A protein surface that mixes carboxylates with exposed hydrophobic side chains poses an awkward chemical problem: a partner must cover the nonpolar parts without stranding charged groups away from water. This site on the glycine cleavage system H protein of Acaryochloris marina is such a surface, and the binder is a helical miniprotein of 79 residues.

Target sequence: MSFEYPDNLKYMDSHEYVRLEGDVATVGITAFAIDQLGDIVFIELPEVGDELSQGETMGNIESVKAVEDIYAPINGTVLECNTAIADAPEQLAEDPYNNGWLLKIKVSGPAALDKAMSASDYQAKVEG

Starting binder: SLAYKDMNPDQRKVHAFLQFRDLMRRRRKQAMEKYQRTGDEEAFRREMKRLGTKFRAERRRAHREVGPDFGKYKALIEQ

Co-folded model of the target and the binder:
């Protein structure tokens, strides 16, 4: 079974995706990673205004099978958190790339997605 | 980091919320551990939903009471 890997995104080894539009980065979790987690029961998001350093933990996703940290893909300040998805975490699997975004980051300094992958590279890695 | 005695009232509200957040993290860990021992998935899902609802309600209340400086105060407290 193959999952969706939108070409307009960049992907992290830790399974975050990033949609970068100007200096605003929208961050979520890939359909592949959500499938691996199983039924999601809780999502902890950072707070609006939090300062993030690339690679630090900024939240977590808890399922019936596992707890996985969410890592900041880029330096910046949290602009917005998707409270609708946090209030109904089971809906994350239904539409990870549109309604299932988790947070938006105002990028600070040069946007360095140096560890991010293209969709084809990420797909090859996780389906390998 | 900012010592409690030096906090203004809004910073103390943020501090109280962070203590509550830590309590909720412990309660979710306890729920997972109980599930691992008992295999009772239905009780686990029910408890996680209860804890999540409680956490989100308190987060909304704390942000409402403190206002736009919440994140700045959180950063100072957690330094």
């Amino acid at each position: 079974m193959s999952f969706e890997y939108p070409d307009n995104l960049k992907y992290m080894d830790s399974h975050e995706y990033v949609r970068l539009e100007g200096d605003v980065a929208t961050v979520g979790i890939t359909a592949f990673a959500i499938d691996q987690l199983g039924d999601i029961v809780f999502i902890e998001l950072p707070e609006v205004g939090d300062e993030l350093s690339q690679g630090e933990t900024m939240g977590n996703i808890e399922s019936v099978k596992a707890v996985e940290d969410i890592y900041a893909p880029i330096n910046g300040t949290v602009l917005e958190c998707n409270t609708a998805i946090a209030d109904a975490p089971e809906q994350l699997a239904e539409d990870p790339y549109n309604n299932g975004w988790l947070l938006k980051i105002k990028v600070s300094g040069p946007a360095a997605l140096d560890k991010a992958m293209s969709a084809s590279d990420y797909q090859a890695k996780v389906e390998g | 980091s900012l010592a409690y005695k030096d906090m203004n009232p809004d910073q103390r509200k943020v501090h109280a919320f962070l203590q509550f957040r830590d309590l909720m993290r412990r309660r979710r860990k306890q729920a997972m551990e109980k599930y691992q021992r008992t295999g009772d998935e239905e009780a686990f899902r029910r408890e996680m939903k209860r804890l999540g609802t409680k956490f989100r309600a308190e987060r909304r209340r704390a942000h409402r009471e403190v206002g736009p400086d919440f994140g700045k105060y959180k950063a100072l407290i957690e330094q």

Every structure here, and every verdict on whether a change helps, hurts or preserves binding, is computed rather than measured. Each step makes a substitution in the parent, the best design so far. Target residues are marked as such, and all others belong to the binder.

Problem 1. R28, in helix 1, lies against target F42 and forms salt bridges with target E44 and E62. What does R28F do?

Solution. It is predicted to be severely damaging, and the parent stays. The variant cannot be placed reliably on the target. Phenylalanine could in principle pack against another ring, but it cannot pair with carboxylates, which probably matters more here.

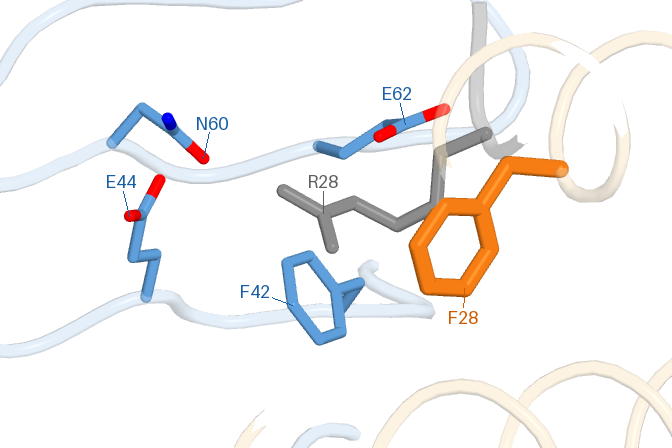
R28F near target F42, E44, N60 and E62, with the old side chain gray, the new one orange and target residues blue. Dashes in these pictures mark polar contacts in a single prediction; the text goes by what most predictions agree on, which may be fewer bonds.

Problem 2. M32, in helix 1, only grazes target S63 and V67. How does M32F fare?

Solution. The substitution is predicted to be strongly advantageous and gives the new parent. F32 rests against target K65. The ring may offer a surface for the lysine's hydrocarbon stem, though that contact alone need not account for so large a gain.

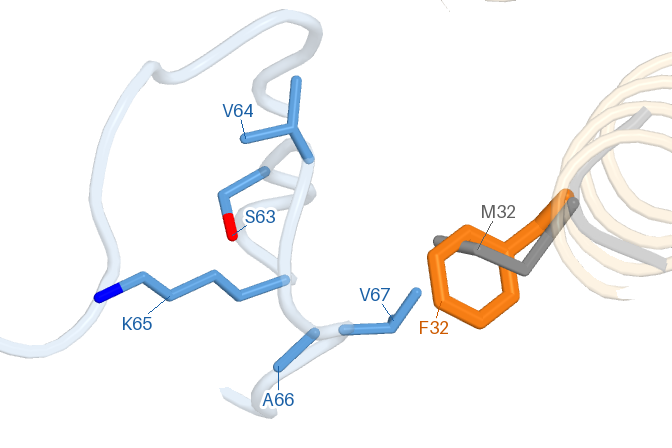
M32F beside target S63, V64, K65, A66 and V67.

Problem 3. K74, in helix 3, touches target E47 and forms a salt bridge with target D50. What follows from K74H?

Solution. Histidine is predicted to be tolerated, and the parent keeps lysine. H74 still touches target E47 and hydrogen-bonds to target D50, while R59 loses its packing against target E47. The hydrogen bond may be an adequate replacement for the salt bridge.

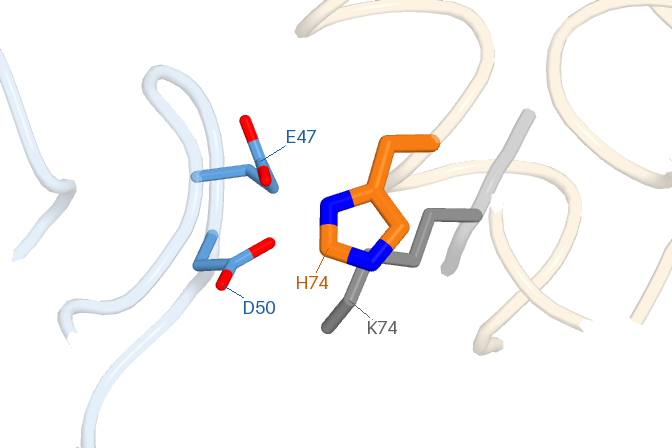
K74H with target E47 and D50.

Problem 4. Y35, in helix 1, leans on target V64. Does removing its hydroxyl with Y35F matter?

Solution. The change is predicted to be neutral and is not carried forward. F35 meets the same valine, suggesting that the ring supplies the contact and the hydroxyl adds little.

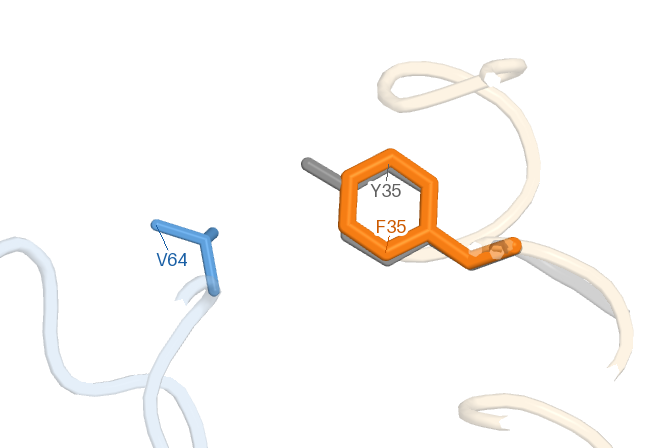
Y35F with target V64.

Problem 5. R45, in helix 2, lies against target D39 and pairs with its charge. What is the effect of R45K?

Solution. Lysine is predicted to be advantageous and joins the parent. K45 preserves the packing and salt bridge with target D39 and also touches target V64. Its slimmer tip may fit more easily where an acid adjoins a hydrophobic patch.

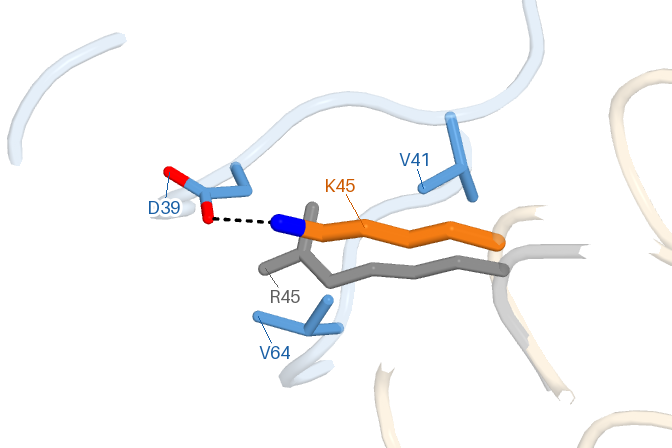
R45K among target D39, V41 and V64.

Problem 6. K45 now contacts target V64 and forms a salt bridge with target D39. What happens with K45M, similar in length but uncharged?

Solution. This step is predicted to be very damaging, so lysine stays. M45 nestles against target V41 and V64, but the link to target D39 is gone. Nonpolar packing apparently cannot replace the charge, perhaps partly because the binder's E41 also lies near that aspartate.

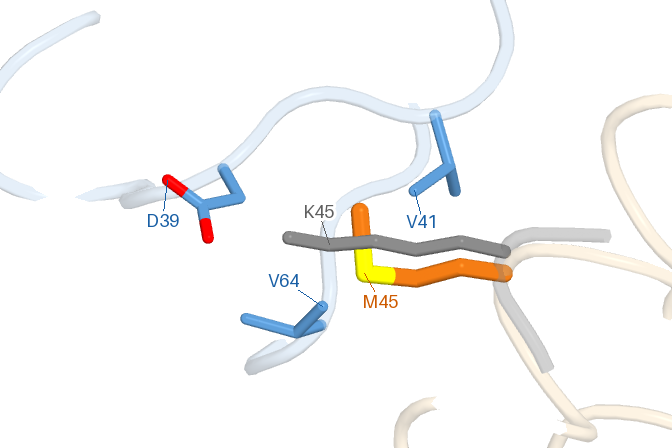
K45M among target D39, V41 and V64.

Problem 7. R25, in helix 1, makes a salt bridge with target E44. How does the design respond to R25D?

Solution. The charge reversal is predicted to be highly damaging and is dropped. No dependable binding arrangement emerges. Aspartate removes a partner for target E44 and probably repels it, although the shorter side chain could also contribute.

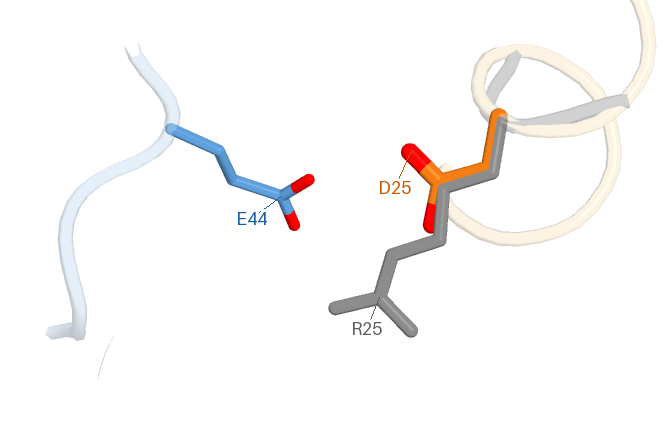
R25D laid onto the parent's pose, with target E44.

Problem 8. F44, in helix 2, covers target V41 and V64. What comes of F44L?

Solution. Although still hydrophobic, leucine is predicted to be severely damaging, and F44 remains. L44 reaches target V64 but not target V41. Packing is also lost between F32 and target K65, Y35 and target V64, and M48 and target E62. The larger ring therefore seems to help seat both helices on the target.

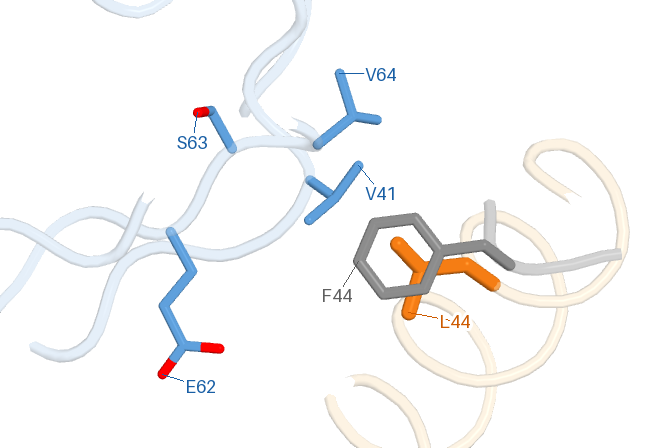
F44L with target V41, E62, S63 and V64.

Problem 9. In the current parent, R28 touches target F42 and pairs with target E44. What does R28P do?

Solution. Proline is predicted to be very damaging, leaving the parent unchanged. The modelled complex is too uncertain to assign contacts. Proline removes the charge and lacks the backbone NH that a helix uses for hydrogen bonding, so it may disturb both the interface and helix 1.

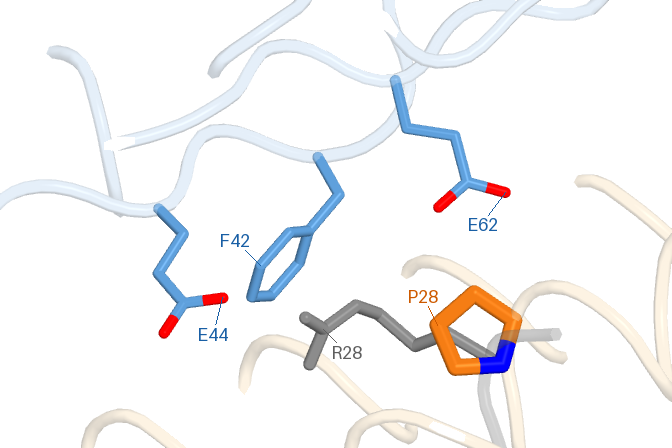
R28P laid onto the parent's pose, with target F42, E44 and E62.

Problem 10. G71, in helix 3, makes only glancing contact with target V48 and D50. What does adding a methyl group through G71A do?

Solution. It is predicted to be advantageous and is carried forward. A71 sits against target G49. The methyl probably fills a small gap beside a residue with no side chain, and alanine's greater helix propensity may steady helix 3.

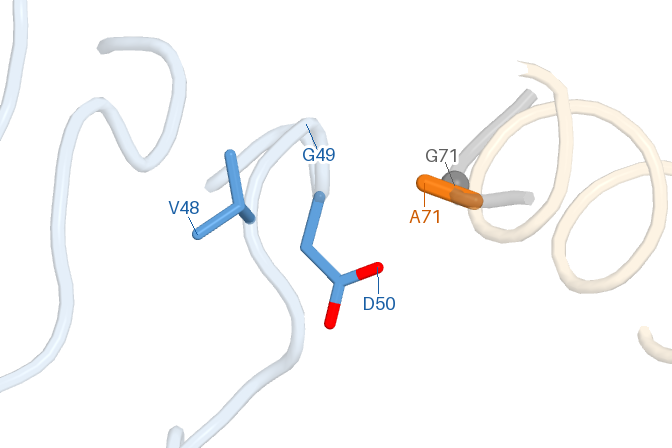
G71A beside target V48, G49 and D50.

Problem 11. R56, in helix 2, lies along target A86 and D87, hydrogen-bonding to the backbone of the former and forming a salt bridge with the latter. How does R56N fare?

Solution. Asparagine is predicted to be advantageous, and the variant becomes the parent. N56 keeps the backbone hydrogen bond but gives up the packing and salt bridge, while K49 gains a hydrogen bond to the backbone of target D87. These contacts do not clearly explain the gain. Possibly a shorter side chain costs less to immobilize, and R60 already meets the charge of target D87.

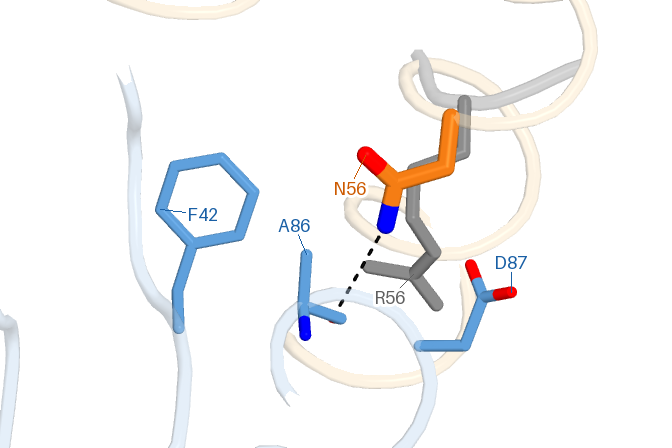
R56N with target F42, A86 and D87.

Problem 12. K45 still spans target D39 and V64, with a salt bridge to the aspartate. What results from K45D?

Solution. An acid here is predicted to be strongly damaging and is not kept. D45 has no persistent contact with the target, and the binder adopts a different pose. Repulsion from target D39 is a likely cause, consistent with the preference for lysine or arginine over methionine.

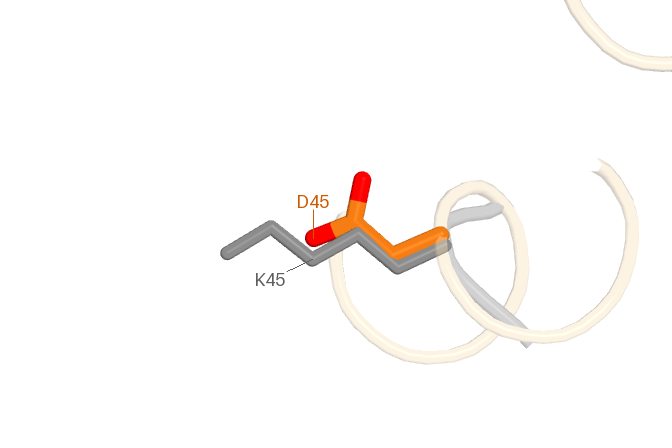
K45D with the parent laid onto the new pose, where no target residue is close enough to be drawn.

Problem 13. R28 now rests on target F42 and E62, with salt bridges to target E44 and E62. What about R28L, which brings in an aliphatic side chain?

Solution. Leucine is predicted to be severely damaging, so arginine stays. Again, no trustworthy pose is found. Because leucine suits helices, backbone disruption is an unlikely explanation. Phenylalanine, proline and leucine all lack the positive charge, making its loss the simplest common cause.

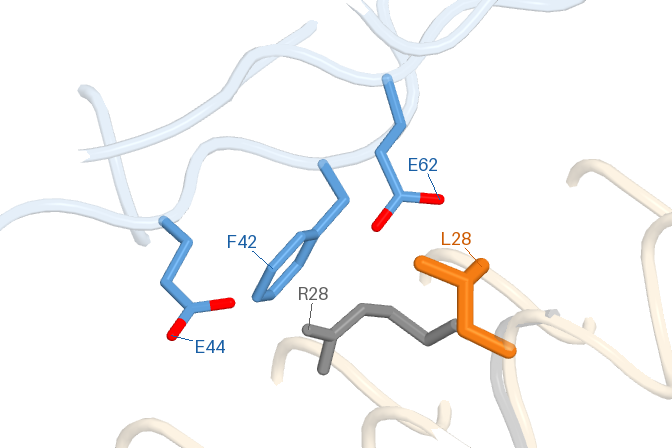
R28L laid onto the parent's pose, with target F42, E44 and E62.

Problem 14. F32 lies against target K65. What happens when F32M restores the starting residue?

Solution. The reversal is predicted to be tolerated, with no clear gain, so the parent retains F32. M32 merely brushes target E62, S63, V64 and A66, and R28 loses its packing against target E62. The contacts do not explain the contrast with step 2. The parent has since acquired R45K+G71A+R56N, which may make it less dependent on the ring.

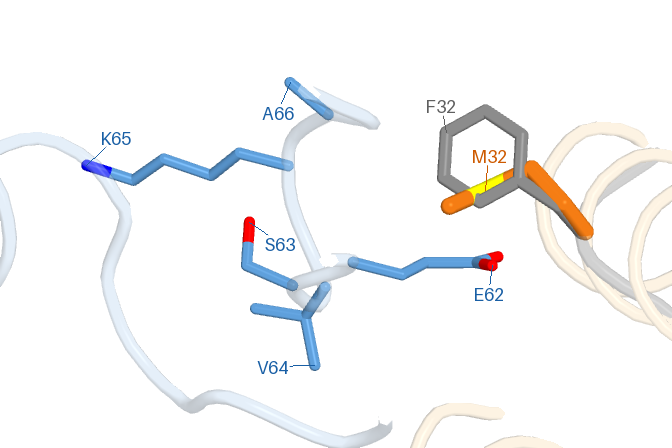
F32M beside target E62, S63, V64, K65 and A66.

Problem 15. G52, in helix 2, scarcely reaches target F42. What is the effect of the bulkier G52L?

Solution. It is predicted to be neutral and is not adopted. L52 contacts target F42 and P89. Elsewhere, R21 meets target E44, M48 meets target F42, and R28 hydrogen-bonds to target N60 while losing its packing against target E62. The added contacts bring no predicted benefit, perhaps because the rearrangement offsets them.

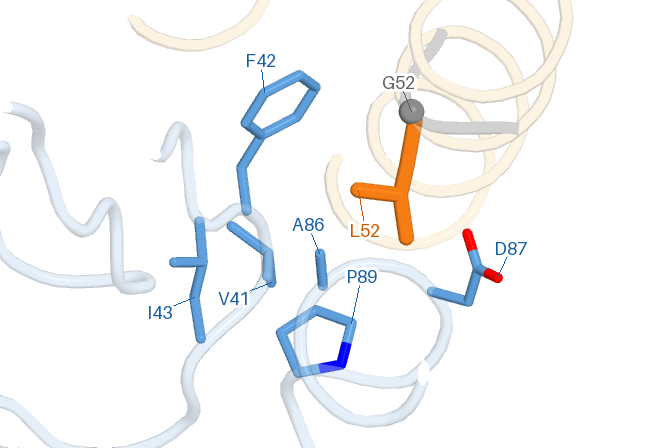
G52L with target V41, F42, I43, A86, D87 and P89.

Problem 16. K49, in helix 2, hydrogen-bonds to the backbone of target D87. How does K49A compare with the parent?

Solution. Alanine is predicted to be tolerated, and the parent stands. A49 makes no lasting target contact, and R28 again loses its packing against target E62. The lysine's hydrogen bond appears dispensable, so it is unlikely to be the main source of the gain in step 11.

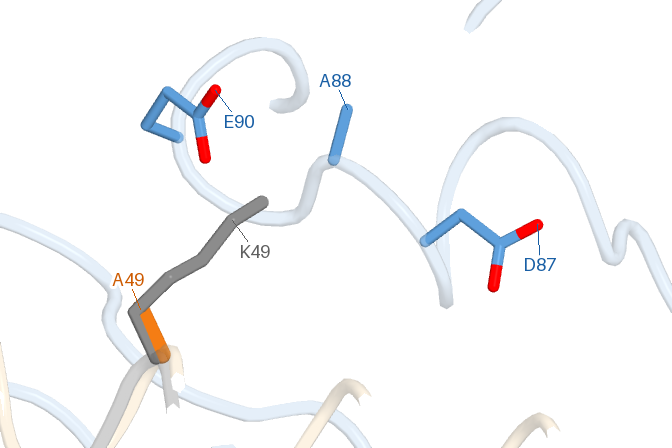
K49A near target D87, A88 and E90.

The best design overall carries M32F+R45K+R56N+G71A and is predicted to be far better than the starting binder.

Final binder: SLAYKDMNPDQRKVHAFLQFRDLMRRRRKQAFEKYQRTGDEEAFKREMKRLGTKFNAERRRAHREVGPDFAKYKALIEQ

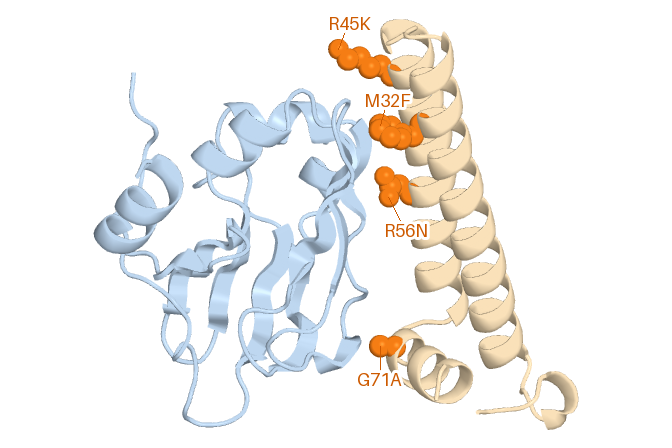
The whole final complex, with the target pale blue, the binder pale orange and the side chains that differ from the start as orange spheres.

Against this target, the predictions favor well-placed positive charges around a hydrophobic center. In helix 1, they favor R25 facing target E44, and R28 reaching target E44 and E62 across target F42. Position 45 calls for a cation beside target D39, with lysine ahead of arginine. Position 44 favors phenylalanine over leucine for covering target V41 and V64, while either tyrosine or phenylalanine serves at 35. Phenylalanine at 32 can help, depending on the rest of the binder.

Elsewhere, the predictions favor modest side chains: alanine at 71 against target G49, and asparagine at 56 bonding to the backbone of target A86. Positions 49, 52 and 74 accept the alternatives tried. M48 and F55 add hydrophobic packing, R60 pairs with target D87, and R59, H63 and F70 gather around target E47, though no step tests their importance. The changes to avoid are acids at 25 or 45, nonpolar replacements at 28 or 45, and shrinking the ring at 44 to a smaller aliphatic side chain.